Q: What chemical problem does this site pose?

A: The target, a PsbP C-terminal domain-containing protein from Sphingobacteriaceae, presents hydrophobic side chains on strands and helices, interspersed with polar and charged groups. A binder must cover the oily surface without stripping water from polar groups it cannot satisfy. All structures and outcomes here are computed, not measured.

Q: The target sequence is: MKKICYLLLFVLTLSVSARAQTGWVTQKLDDKLSVKFPSAPEKITKNGVEGYTLKAKDSVGYIVNFLDFKQVANLDSAGLAPMKDKQEFADQLGAGLASATKNYTFGNVTIGEWKSYTTYSMTGTENTTKGTISIRMILIGSKMYSLSCRVPANLVTKNSDLFFASAEVLK

The starting minibinder, our initial working design, is: SEGDYEKLSKMLSKFVRESNEAGEIDIDDNFELLRLFFAYFENTLFEMFSGEDDYELGEKIVKKFEKAYERAMKKVEKKLAKL

Co-folded model of the target and the binder:
């Protein structure tokens, strides 16, 4: 009885995941990375920062942007190599993020790996609404791609996981 | 505020370039400037997310960056003068 239920749930989960990504829009960020959004995002520019944003019908919010350390700070991949895998550097990114807003309380930054690229992951809780924001930053060469997804409080969805899983290295 | 991103970027780039000319980058100053630059960058992200400006917070970040930059560059300029 339980084994049959697990098999049925597994099959249903696979079908839901495949269907949920059907109709998602692939957005090329540049020549190196793409991500998918559940519908067409808007490209916006504010204060010299470019991003792709979407507030979906289920009220889940998505933002993608990137920062090229070579262009903005004259730090190429060789300049980043001594610090990119150090927790002290990750903590500086987290402290910067926490100081950038009054509306979220963030947890610690986790250093990870995705396709051999260093990643920095963190979550925050919106102070008033208790919504959750998840942020994954992927460092490819001197470019740091920031993927952010906000899920309203009490919403149960797989769309945040699908969004982060949608990242693909182009070539 | 639209010009502030480019201003901070130019200042950070100058710090890195001149530190390299002086023979070393002070790691604590580099981390502080990067942290404050990243804070300004992410402040803009949250504004795009909400559709509302937090001009006061963004201005505080810029002022903190400028102060940290001035302190860091005084050290760099002293090292360059000794070469």
């Amino acid at each position: 009885m339980k084994k049959i239920c697990y098999l049925l749930l597994f099959v249903l989960t696979l079908s839901v995941s495949a269907r949920a990504q059907t109709g998602w829009v692939t957005q090329k960020l540049d020549d190196k990375l793409s991500v998918k959004f559940p519908s067409a995002p808007e490209k916006i520019t504010k204060n010299g920062v470019e991003g792709y944003t979407l507030k979906a019908k289920d009220s889940v919010g998505y933002i993608v942007n990137f920062l090229d350390f070579k262009q903005v700070a004259n730090l190429d991949s060789a300049g980043l190599a001594p610090m990119k895998d150090k927790q002290e550097f990750a903590d500086q990114l987290g402290a910067g993020l926490a100081s950038a807003t009054k509306n979220y309380t963030f947890g610690n930054v986790t250093i990870g790996e995705w396709k051999s690229y260093t990643t920095y992951s963190m979550t925050g809780t919106e102070n008033t609404t208790k919504g959750t924001i998840s942020i994954r930053m992927i460092l490819i060469g001197s470019k740091m791609y920031s993927l952010s997804c906000r899920v309203p409080a009490n919403l149960v969805t797989k769309n945040s996981d699908l969004f982060f899983a949608s990242a693909e290295v182009l070539k | 505020s639209e010009g502030d991103y480019e201003k901070l970027s130019k200042m950070l780039s100058k710090f890195v370039r001149e530190s390299n000319e002086a023979g070393e980058i002070d790691i604590d100053d580099n981390f502080e400037l990067l942290r404050l630059f990243f804070a300004y960058f992410e402040n803009t992200l949250f504004e795009m997310f909400s559709g509302e400006d937090d001009y006061e917070l963004g201005e505080k970040i810029v002022k903190k960056f400028e102060k940290a930059y001035e302190r860091a560059m005084k050290k760099v300029e002293k090292k360059l003068a000794k070469l």

What does L57→E do in the binder's third helix?

A: It ranks far lower. L57 rests against target A100 and T101, whereas glutamate only grazes that region. Binder D54 also loses its salt bridge to target K102, and binder K60 ends up near that like charge. Lost packing and poorer electrostatics probably both contribute.

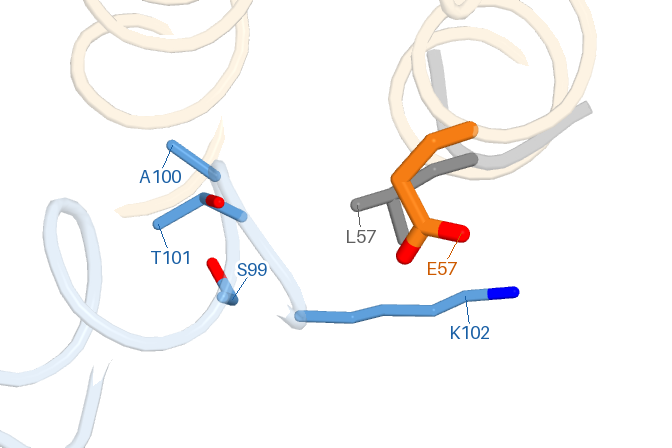
L57→E beside target S99, A100, T101 and K102, with the old side chain gray, the new one orange and target residues blue. Only one of the repeated predictions is pictured each time, with dashes for its possible hydrogen bonds; some don't hold up in repeat predictions, and the text doesn't count them.

Q: What about Y40→W with E52→M?

A: The pair is predicted to be tolerated, but is not carried forward. In helix 2, tryptophan lies against target N47 and V49, where tyrosine only brushes N47. Loop residue 52 goes from grazing target K46 to having no consistent partner.

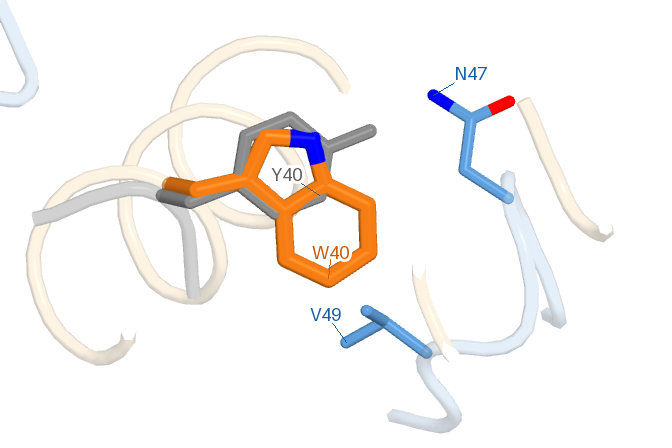
Y40→W near target N47 and V49.

Q: And S13→M with F49→W?

A: This mutant scores below the working design. In helix 1, S13's hydrogen bond to the target V72 backbone gives way to methionine packing. W49, in helix 2, keeps most of phenylalanine's neighbors but loses target I133. Either edit could be responsible.

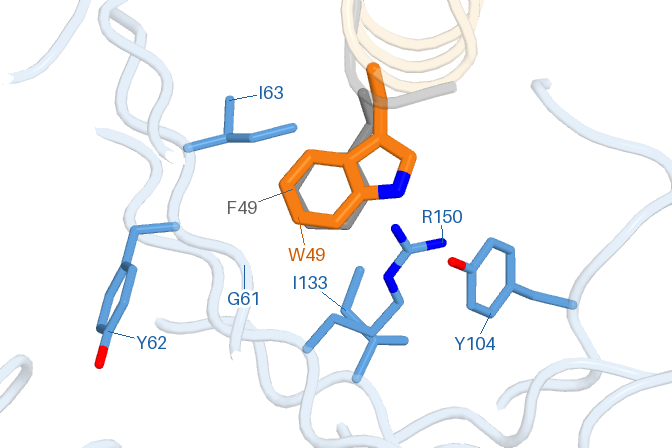
F49→W among target G61, Y62, I63, I133 and R150.

Q: How do L34→F and R35→L fare in helix 2?

A: Together they are predicted to be damaging. F34 trades target M83 for L80 and F89, while L35 cannot make arginine's hydrogen bond to target Q92. Binder V16 and F38 also lose contacts, suggesting a disturbed fit.

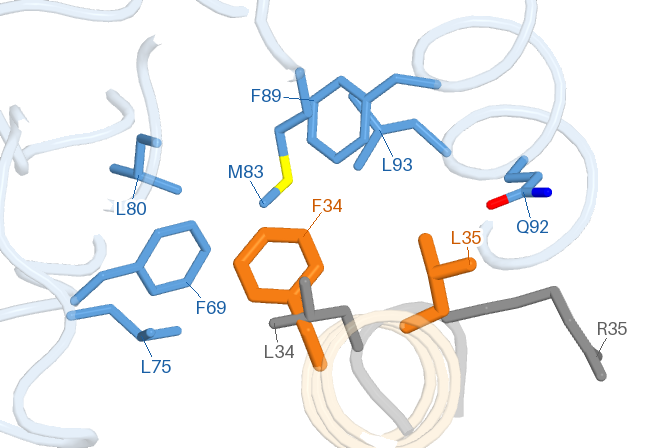
L34→F and R35→L with target L80, M83, F89 and Q92.

Q: What happens with Y5→F in helix 1?

A: The rank is essentially unchanged, and tyrosine stays. Without its hydroxyl, the ring keeps target V49 and exchanges G48 for L67 and V72, so the hydroxyl seems dispensable.

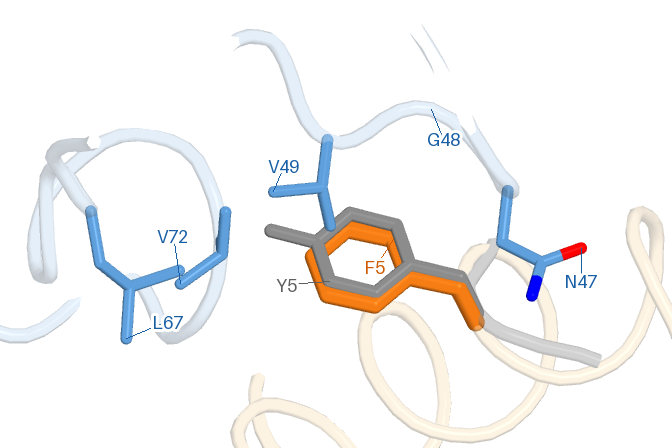
Y5→F beside target G48, V49, L67 and V72.

Q: And R17→Q with M48→I?

A: They score level with the working design and are left behind. Either residue at 17 merely skims target N74. In helix 2, I48 keeps target I44 and swaps K46 for T53 and I63, plausibly an even trade in packing.

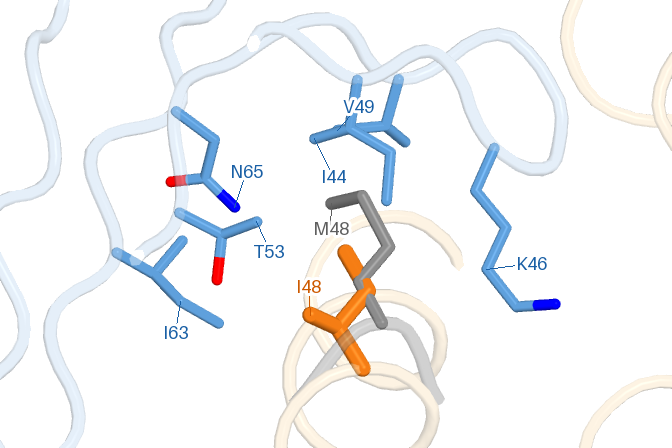
M48→I near target I44, K46, T53 and I63.

Q: What of N43→M with F49→L?

A: This mutant ranks higher and becomes the working design. M43 still touches target A100 but gives up asparagine's hydrogen bond to its backbone, and L49 retains only target I63. Elsewhere, binder F41 gains target F66 and binder E47 hydrogen-bonds to target N47, while binder F31 and L34 lose some packing. These mixed changes do not clearly explain the gain.

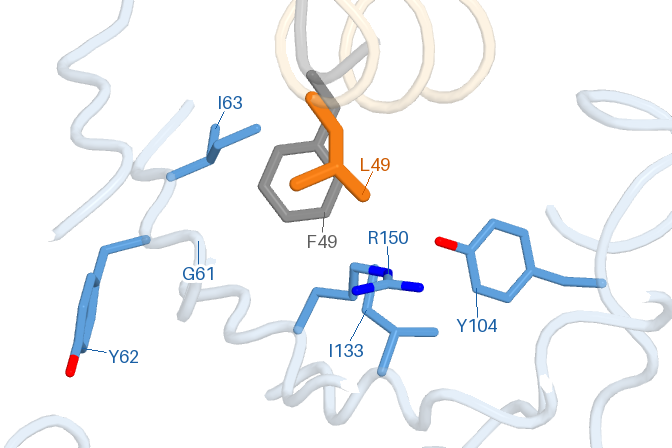
F49→L among target G61, Y62, I63, I133 and R150.

Q: From there, what do T44→M and L49→D do?

A: By the model, binding is about as likely, and neither edit is kept. M44 adds target K46 to its neighbors N47 and V49. D49 stays against target I63 and forms a salt bridge with R150, which may offset the cost of placing a charge beside hydrophobic surface.

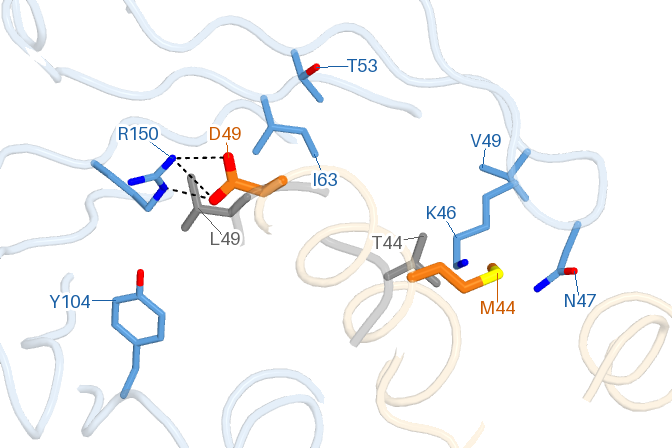
L49→D and T44→M with target K46, N47, V49, I63 and R150.

Q: And T44→V with L49→F?

A: These rank about the same, so the working design stands. Valine, threonine's nonpolar counterpart, adds target K46. F49 reaches target K55, G61 and R150, but binder F41, E47 and M48 lose contacts, perhaps cancelling the additions.

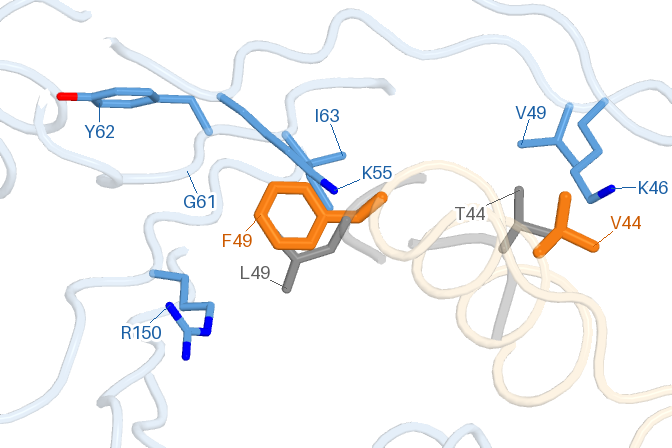
L49→F and T44→V with target K46, V49, K55, I63 and R150.

Q: What about L49→F alone?

A: It is predicted to be tolerated, and leucine remains. The ring extends beyond target I63 to G61, I133, S148 and R150 with no evident benefit. Since this mutant differs from the start only by N43→M, that edit probably accounts for the earlier rise.

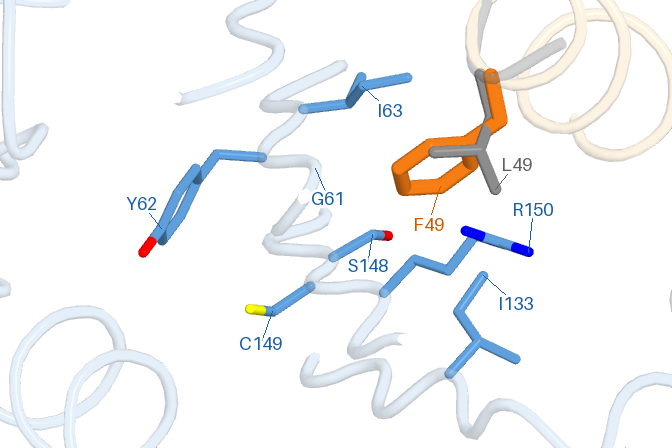
L49→F among target G61, I63, I133, S148 and R150.

Q: How does Y5→N with F41→L compare?

A: It scores far below the working design. N5 hydrogen-bonds to the target G48 backbone but gives up tyrosine's packing against V49. In helix 2, L41 keeps target V49 and L67 while losing N65 and F66. The smaller side chains probably leave surface uncovered, though their effects cannot be separated here.

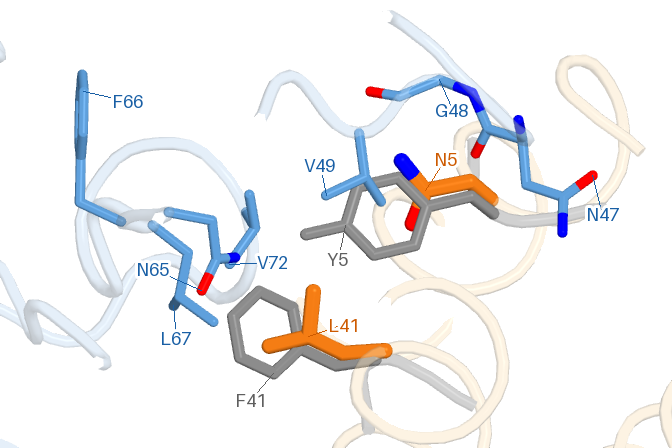
F41→L and Y5→N near target G48, V49, N65, F66 and L67.

Q: What does E42→F do?

A: It is predicted to be advantageous and joins the working design. Glutamate in helix 2 sits against target L97 with no salt bridge. Phenylalanine contacts target L93, L97, M122 and M137, so the likely gain comes from filling a hydrophobic pocket and no longer burying a charge.

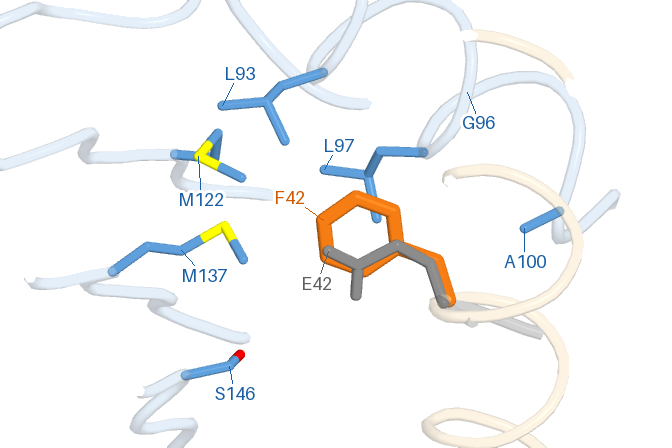
E42→F among target L93, L97, M122 and M137.

Q: And Y5→K with F31→I?

A: By the model, this mutant is far less likely to bind. Y5 spans target N47, G48, V49 and V72, but lysine retains just G48. Early in helix 2, I31 keeps target Q92 and loses E88 and F89. Both patches lose the broad face of a ring.

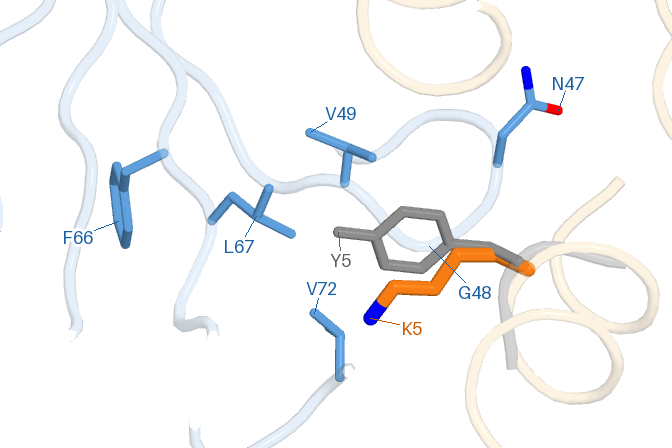
Y5→K beside target N47, G48, V49 and V72.

Q: What about F31→I by itself?

A: It ranks lower, though less severely than the pair. Target E88 and F89 are again lost, presumably beyond the reach of the shorter, branched side chain. The comparison suggests that Y5→K does additional harm.

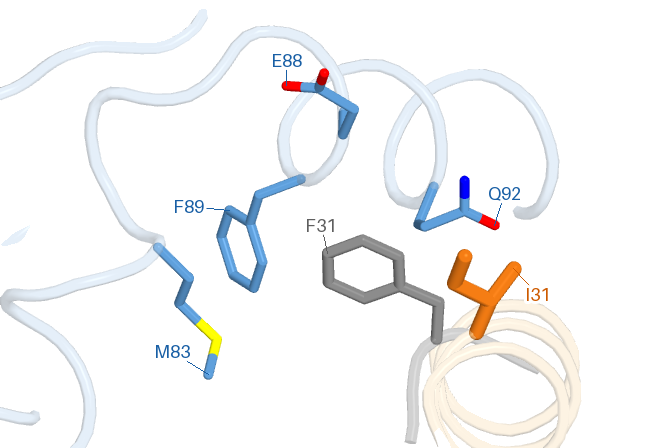
F31→I near target M83, E88, F89 and Q92.

Q: How does F41→S fare?

A: The edit is predicted to be damaging. F41 lies across target V49, N65, F66, L67 and S146, while serine scarcely reaches N65 and L67. As with leucine here, reduced coverage of the strands is a plausible cause.

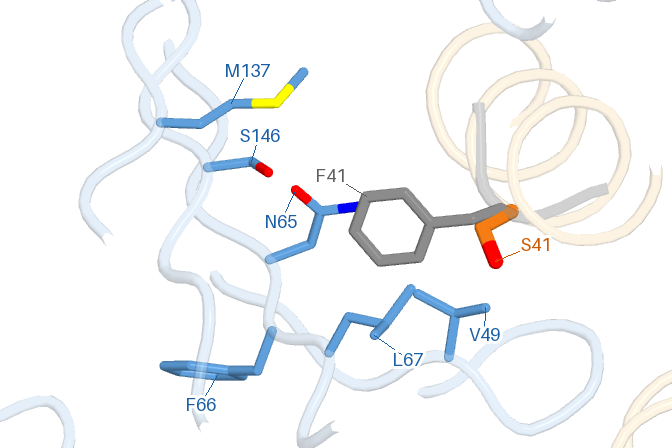
F41→S with target V49, N65, F66, L67 and S146.

Q: And E2→D with L49→F?

A: The ranking hardly moves, and neither is adopted. Near the binder's N-terminus, D2 hydrogen-bonds to the backbone of target N47 and G48, where E2 has no lasting contact. F49 adds target G61, I133, S148 and C149. More contacts need not mean stronger predicted binding.

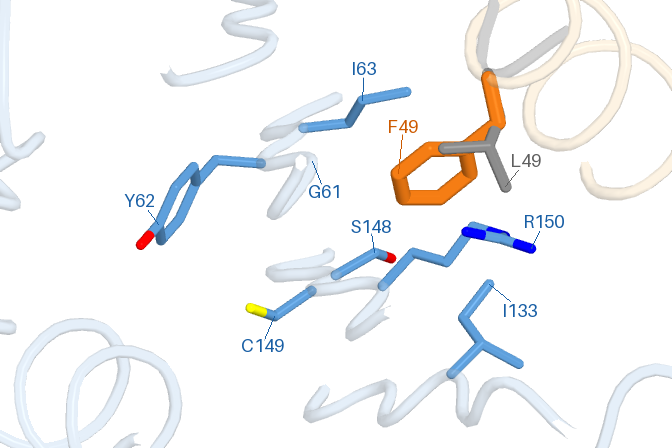
L49→F beside target G61, I63, I133, S148, C149 and R150.

Q: What does L49→V do?

A: It scores on a par with the working design, which keeps leucine. Valine loses target R150 but still meets I63, which may be all this position needs.

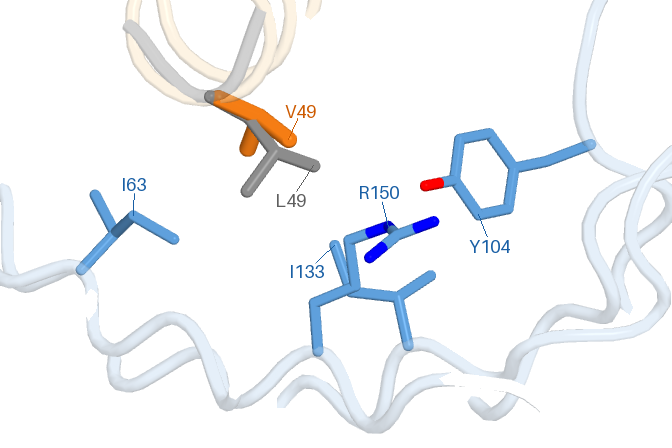
L49→V near target I63, Y104, I133 and R150.

Q: Which design is best overall?

A: The working design carrying E42→F, N43→M and F49→L ranks far higher than the start, with a confidently predicted interface. Its sequence is: SEGDYEKLSKMLSKFVRESNEAGEIDIDDNFELLRLFFAYFFMTLFEMLSGEDDYELGEKIVKKFEKAYERAMKKVEKKLAKL

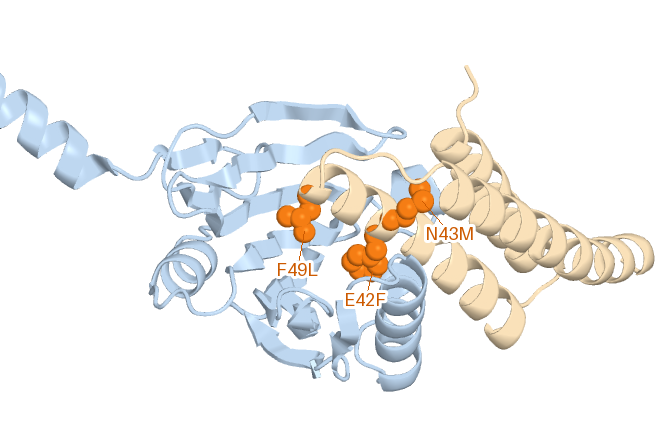
The whole final complex, with the target pale blue, the binder pale orange and side chains that differ from the start as orange spheres.

Q: So what does this target want from a binder?

A: The predictions favor an aromatic face on helix 2: F31 against target F89, F41 across the strands around target L67, and F42 in the pocket of target L93, L97, M122 and M137. Binder F37, F38 and F46 extend that face, although no mutant tests them. Helix 1 does best with a ring at position 5, either tyrosine or phenylalanine, and methionine appears preferable to asparagine at binder position 43.

Binder positions 40, 44, 48 and 49 are more permissive. Position 49 accepts leucine, valine, phenylalanine and, in a paired edit, aspartate, though tryptophan remains doubtful. The predictions argue against replacing the rings at 5, 31 and 41 with smaller or charged side chains, and against glutamate at 42 or 57, where nonpolar packing is favored.